The nanobody in this post covers a patch on a thioesterase from Mycobacteriales, where helices lie alongside beta strands and neighbouring loops. The surface is chemically mixed, with greasy leucine, isoleucine and methionine side chains set among charged glutamates and arginines.

The target sequence: MSESSPETPSTTDDGLPDGGFAFDAHVVVRWSDMDAFGHINHARMVTLMEEARIQWLLSAGEEYAPLIKSAMIVHVDIRYQSQLRHDDSPLHVGMWIVGNRSVDFTIGYEIRSAQAAPDSKPACVARTQMAVVDIEAHTLRRLTDHEKVLLRQWSRTR

The starting nanobody: EVQLVESGGGLVKPGGSLRLSCAASGFTFSDFWMAWFRQAPGKEREFVSAINTGGGTEYADSVKGRFTISRDNAKNSLYLQMNSLRAEDTAVYYCAAIRYNSGGHLNMYWGQGTLVTVSS

Backbone model:
Amino acid sequence: MSESSPETPSTTDDGLPDGGFAFDAHVVVRWSDMDAFGHINHARMVTLMEEARIQWLLSAGEEYAPLIKSAMIVHVDIRYQSQLRHDDSPLHVGMWIVGNRSVDFTIGYEIRSAQAAPDSKPACVARTQMAVVDIEAHTLRRLTDHEKVLLRQWSRTR
Amino acid sequence: EVQLVESGGGLVKPGGSLRLSCAASGFTFSDFWMAWFRQAPGKEREFVSAINTGGGTEYADSVKGRFTISRDNAKNSLYLQMNSLRAEDTAVYYCAAIRYNSGGHLNMYWGQGTLVTVSS
């Protein structure tokens, strides 16, 4: 932000307002996602996050497709703050871009029960680091200037 | 080799109905998200509907309440029931199959498309 005063939410190409999401996914939970205690298995949460990313991909315009198809998951971090069960379905998964470097970007996630208030404490907070790769060469590649513009539109740091 | 073959397109009057089918082969159909996209002349391809591996569905706002996506995993087939068709639904409709592979990459495969024309 090049602004000289305390932050207010961005209104245009500076990214998302504080607390905003680039995409709101609604992910149905399956009985096979439950553990023996009736809670969503911690490893299955990664699979539900994958479903949320696919929903986001499907909503994205064709200009975003090369970036999304180039991304490879290299790190997943999940903080479990409260338990989720089958009757919390469909989960609300709010996603945004935390930031990027020259060859990667990080997706942020807030995961809530269908019954949770939108501003309530999320049941899970997560991050995925997505490396940008040249699929044919099997090597990292740099984000283009255009891709950085696209990511910024979906970005917030808070 | 992955193959997706759409069928069921044609000419229909406004307010009419069509049912599109997509026959899939060359992959484990039940492991993939399946989707319909469409492309009108001179426009970008746009999302229409999707159905995940567990049967959960998504729809573009412009088609909600008029279109119904379904899948039959035993027949490796995806369907789109289109009701209350409008002129703005005129497009080539594409079947797509989507899955993350073991390397963390997203694979997305496309069919050849089937033309739907909604005209008086």

Every structure here, and every verdict on whether binding rises, falls or holds, is computed rather than measured. Residues are numbered sequentially along each chain, without an antibody numbering scheme. Each variant is built on the best design so far, the current lead, and compared with it.

Does G103→Q favour binding or disfavour it? Neither, the prediction suggests. G103 sits in the binder's CDR3 loop and only grazes the target's M72. Glutamine brushes both M72 and I73 without settling against either. A salt bridge also appears between binder R45 and target E62, to no evident benefit, and the starting design remains the current lead.

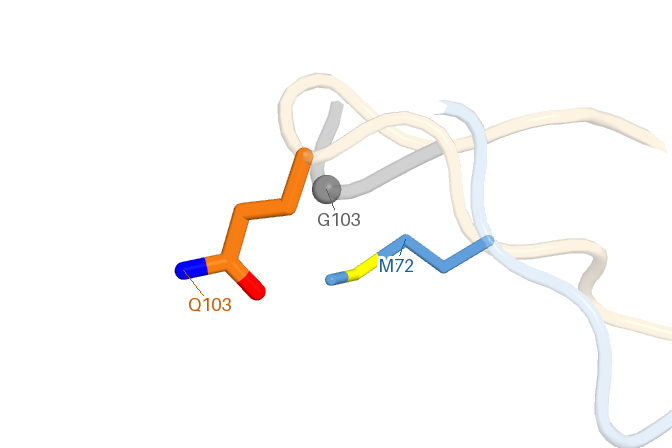
G103→Q near target M72, with the old residue in gray, the new one in orange and the target's residues in blue. Dashes in these pictures mark polar contacts in a single prediction; a bond that most other predictions lack is treated as absent in the text.

Does M108→Y improve the binder's affinity for the target? No, predicted affinity is steady. M108, also in CDR3, lightly touches the target's L57 and K69, whereas tyrosine rests properly against L57. An aromatic ring is a reasonable partner for leucine, but the closer contact brings no clear advantage, so methionine stays.

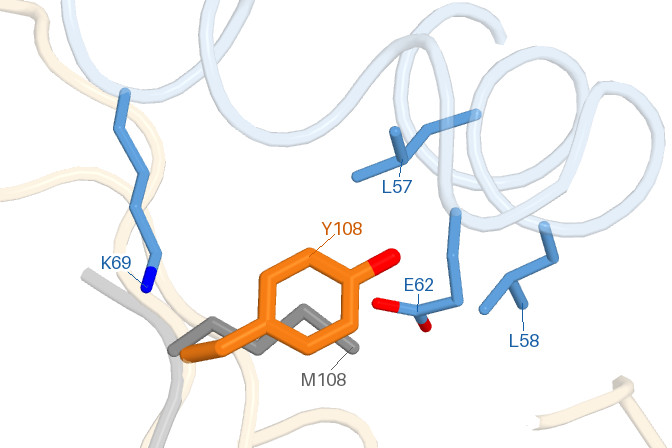
M108→Y beside target residues L57, L58, E62 and K69.

Is the N52→Y + G104→W + M108→N variant an improvement or a regression over the current lead? A large regression in predicted binding. In the lead, CDR2's N52 hydrogen bonds to target E51, while CDR3's G104 skims the target strand from A71 to I73 and M108 brushes L57 and K69. The variant cannot be placed reliably on the target, leaving no new contacts to read. Large rings at 52 and 104 may crowd the interface, but no single mutation can be blamed, and all are dropped.

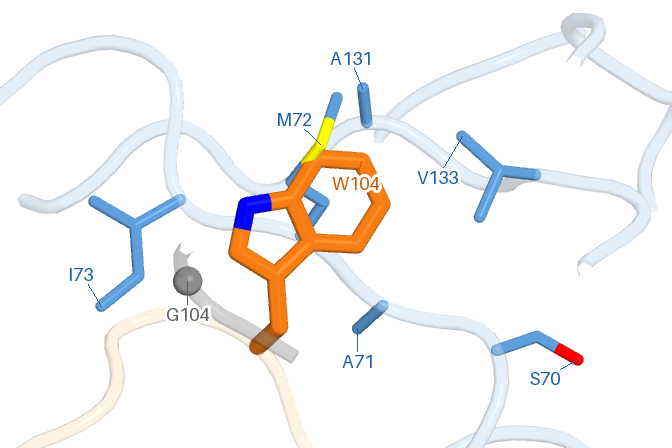
G104→W, with the variant laid onto the earlier design's pose, near target S70, A71, M72, I73 and V133.

What is the expected effect of N52→V on binding? It is expected to diminish binding sharply. Valine is close to asparagine in size, but its side chain cannot hydrogen bond to target E51, and this variant also lacks a trustworthy bound structure. With nothing else changed, the likely lesson is that the polar amide or its shape matters at this spot in CDR2. N52 is kept.

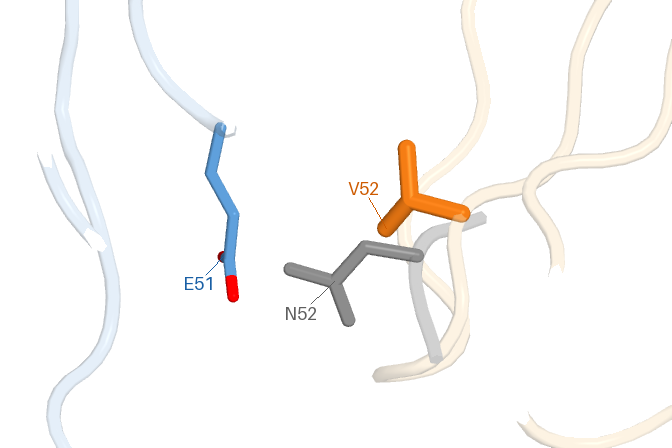
N52→V next to target E51.

Should we expect H105→M to boost binding? Yes, a boost is predicted. In CDR3, H105 leans on the target's M72. Methionine keeps that contact and extends it to target S70 and A71. A flexible, nonpolar chain probably follows this stretch of surface better than a rigid, polar ring does. This variant becomes the current lead.

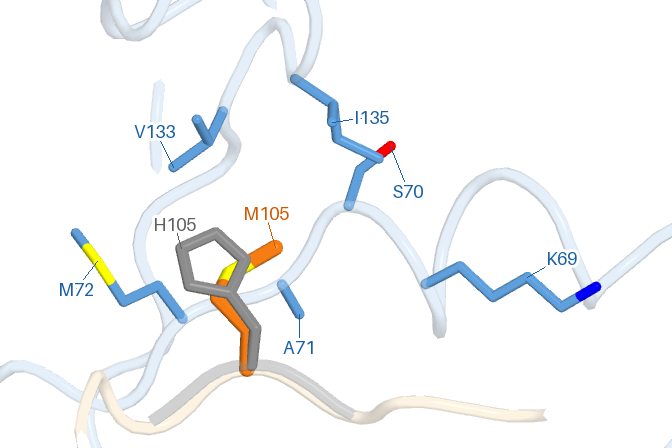
H105→M among target residues K69, S70, A71, M72, V133 and I135.

Is binding to the target enhanced by the G56→D variant? Yes, modelled binding is greatly enhanced. G56, in CDR2, has no consistent contact with the target. Aspartate lies against target V28 and forms a salt bridge with R30, and that pairing of opposite charges is the likeliest source of the gain. Target R30 also swaps its hydrogen bond from binder T53 to binder N52, while binder M105 picks up target I135. D56 joins M105 in the current lead.

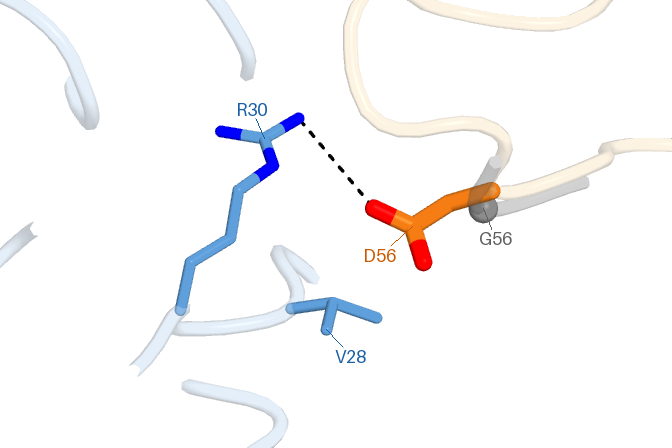
G56→D with target residues V28 and R30.

Does W33→N + A35→L + D56→I favour binding or disfavour it? It strongly disfavours it, by prediction. In CDR1, W33 spreads across the target's E51, I54 and L58, and A35 just reaches L58. Asparagine gives up that broad ring, leucine adds bulk nearby, and isoleucine at 56 removes the charge that pairs with target R30. Any of these could hurt, and no dependable bound arrangement emerges to tell them apart. The lead is unchanged.

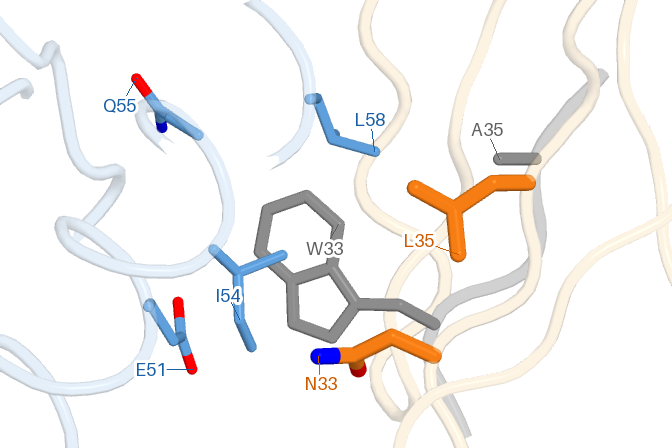
W33→N + A35→L facing target E51, I54, Q55 and L58.

Does A50→L + T53→E + Y100→D improve affinity? No, predicted affinity drops steeply. The CDR2 residues make only glancing contacts in the lead, A50 with target L58 and T53 with target R30 and E51. CDR3's Y100 is far more involved, nestling against target E50, R53, I54 and I73 and hydrogen bonding to R53. The variant's position on the target is uncertain. Losing the ring and bringing acids near the target's glutamates are plausible causes, though neither is isolated here. None of these mutations is kept.

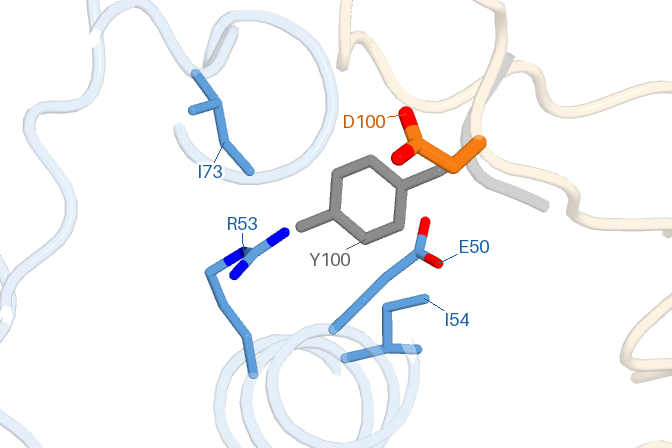
Y100→D among target residues E50, R53, I54 and I73.

In terms of binding, is N52→T an improvement or a regression? A large predicted regression. In the current lead, N52 hydrogen bonds to both R30 and E51 of the target, whereas threonine holds no lasting contact. Being small and polar is evidently not enough. Threonine, like valine, branches close to the backbone and probably lacks the reach and geometry of asparagine's amide. N52 stays.

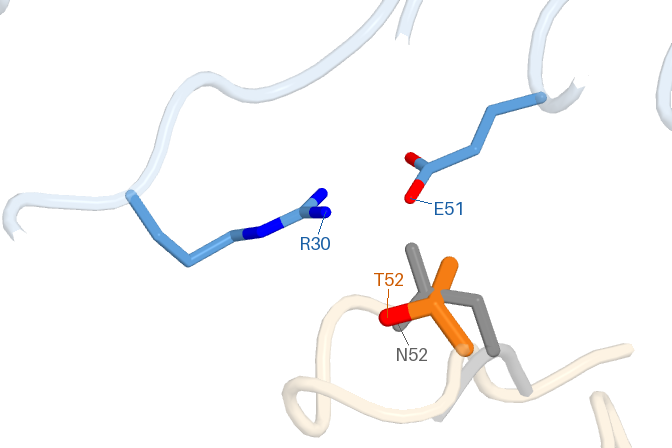
N52→T near target R30 and E51.

What effect on binding is expected from Y100→F? It is expected to diminish binding greatly. Removing just the hydroxyl leaves a ring that still meets target E50 and I54, but loses the hydrogen bond to R53 and the packing against R53 and I73. The backbone hydrogen bond between binder G104 and target I73 goes too, and binder E44 comes near the similarly charged target E63. The hydroxyl may therefore help seat the wider CDR3 loop. The lead keeps its tyrosine.

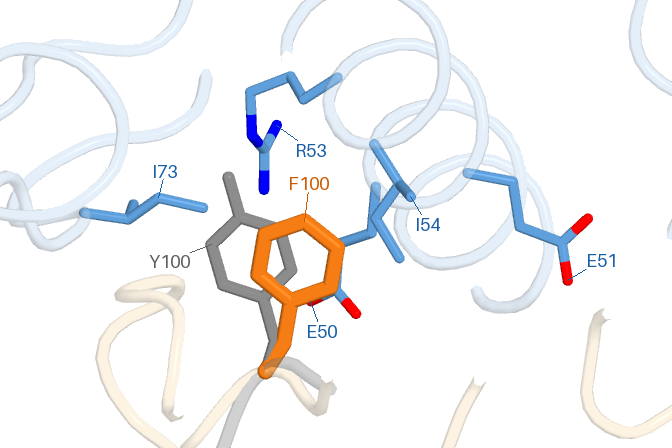
Y100→F with target E50, E51, R53, I54 and I73.

Should we expect F32→Y + E58→F + G103→A to boost binding? Yes, the computed result is a boost. The clearest local change is in CDR2, where E58 only grazes target H26 and Q55 but phenylalanine lies against Q55. CDR1's position 32 has no stable contact either way, and CDR3's position 103 still just brushes target M72 and I73.

The gain comes even though binder R45 loses a salt bridge with target E62 and binder E44 approaches target E63. The new ring is a tempting explanation, but it is not tested alone. All three mutations pass into the current lead.

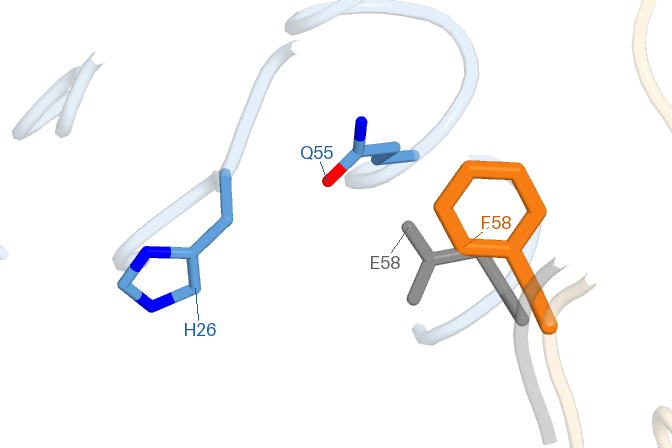
E58→F beside target H26 and Q55.

Is binding enhanced by G55→E? No, predicted binding is essentially unaltered. G55, in CDR2, sits at the fringe of target R30, so an acid there might seem useful. Yet the glutamate finds no steady partner, perhaps because binder D56 already engages that arginine. The salt bridge from binder R45 to target E62 returns without a net benefit, and G55 is retained.

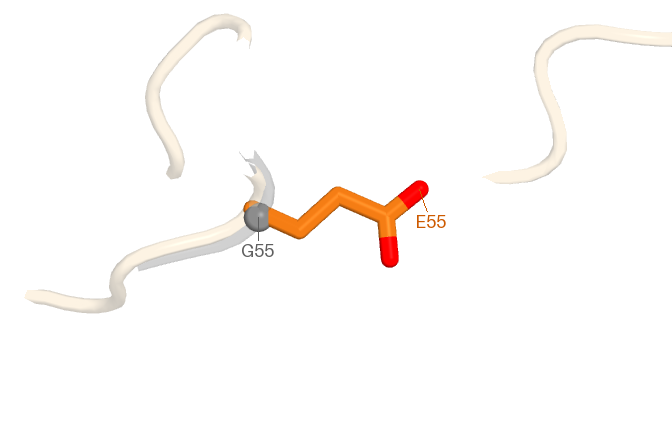
G55→E, with no target residue close enough to be drawn.

On this updated lead, does Y100→F favour binding or disfavour it? It disfavours it in the prediction, plainly though less severely than before. Phenylalanine again keeps target E50 and I54 while losing R53, and the backbone bond from binder G104 to target I73 again disappears. Binder D56 also ends up near the like charge of target E51.

Some shifts look helpful: binder R45 pairs with target E62, binder A103 settles onto target M72, and binder E44 leaves target E63. They apparently cannot make up for the hydroxyl, so Y100 stays.

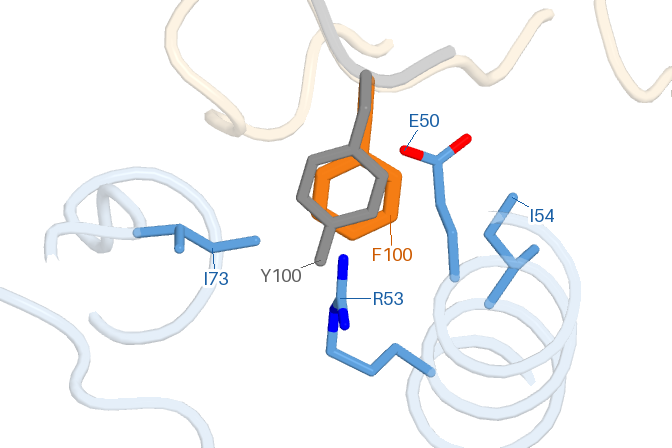
Y100→F surrounded by target E50, R53, I54 and I73.

Does Y32→F + F58→Y + N101→D improve affinity for the target? No, modelled affinity holds steady. Binder positions 32 and 101 have no persistent target contact before or after. Tyrosine at 58 keeps the packing against target Q55 and adds a hydrogen bond to it. Elsewhere the charges trade off, as binder R45 pairs with target E62 and binder E44 moves from target E63, while binder D56 nears target E51. Either ring seems acceptable at 58, and the lead stays as it is.

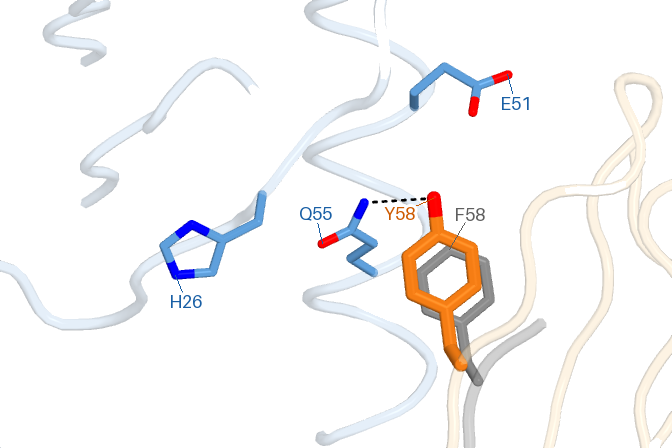
F58→Y near target H26, E51 and Q55.

Is N52→Y + G54→N + A103→V an improvement or a regression over the current lead? A large regression in computed binding. Tyrosine at 52 presses against target E51 and hydrogen bonds to Q55, giving up asparagine's bonds to R30 and E51. Nearby in CDR2, N54 rests on target R30, which glycine only brushed, while V103 grazes target M72 and I73 much as alanine does. Binder D56 loses its salt bridge to R30. Disruption of this polar network would fit the other results at position 52, although the mutations cannot be separated here. The variant is set aside.

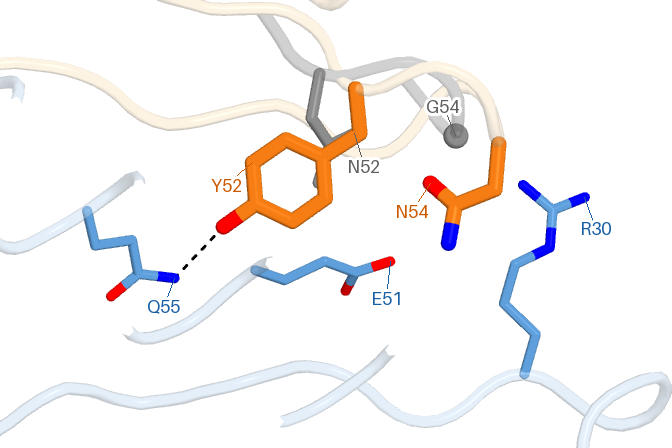
N52→Y + G54→N with target R30, E51 and Q55.

The best design overall is the starting nanobody with F32→Y + G56→D + E58→F + G103→A + H105→M. It is predicted to bind far better than the start, and its interface is modelled with confidence.

Its sequence: EVQLVESGGGLVKPGGSLRLSCAASGFTFSDYWMAWFRQAPGKEREFVSAINTGGDTFYADSVKGRFTISRDNAKNSLYLQMNSLRAEDTAVYYCAAIRYNSAGMLNMYWGQGTLVTVSS

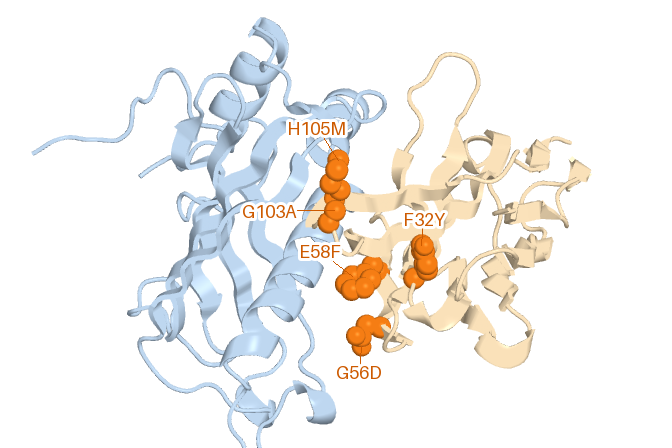
The whole final complex, with the target in pale blue, the binder in pale orange and the side chains that differ from the start as orange spheres.

So what does this target want from a binder? Around its R30 and E51, the predictions favour a precise polar arrangement in CDR2: asparagine at 52 to hydrogen bond with both, and aspartate at 56 to pair with the arginine. In CDR3 they favour tyrosine at 100, complete with the hydroxyl that reaches target R53, and a flexible, nonpolar methionine at 105 against target S70, M72 and V133. Between those positions, the backbone of G104 bonds to target I73.

The target helix from E51 to L58 is covered largely by the binder's aromatic residues: W33, framework F37 and F47, and position 58, where phenylalanine or tyrosine seems to serve. Binder L106 and M108 add packing at target K69, with L106 also meeting L57.

The predictions argue most directly against valine or threonine at 52 and phenylalanine at 100. Combinations that put tyrosine at 52, strip the ring from 100, or replace W33 and D56 also fare badly. Longer or bulkier side chains at the lightly engaged binder positions 55, 103 and 108, tried alone, bring no predicted gain.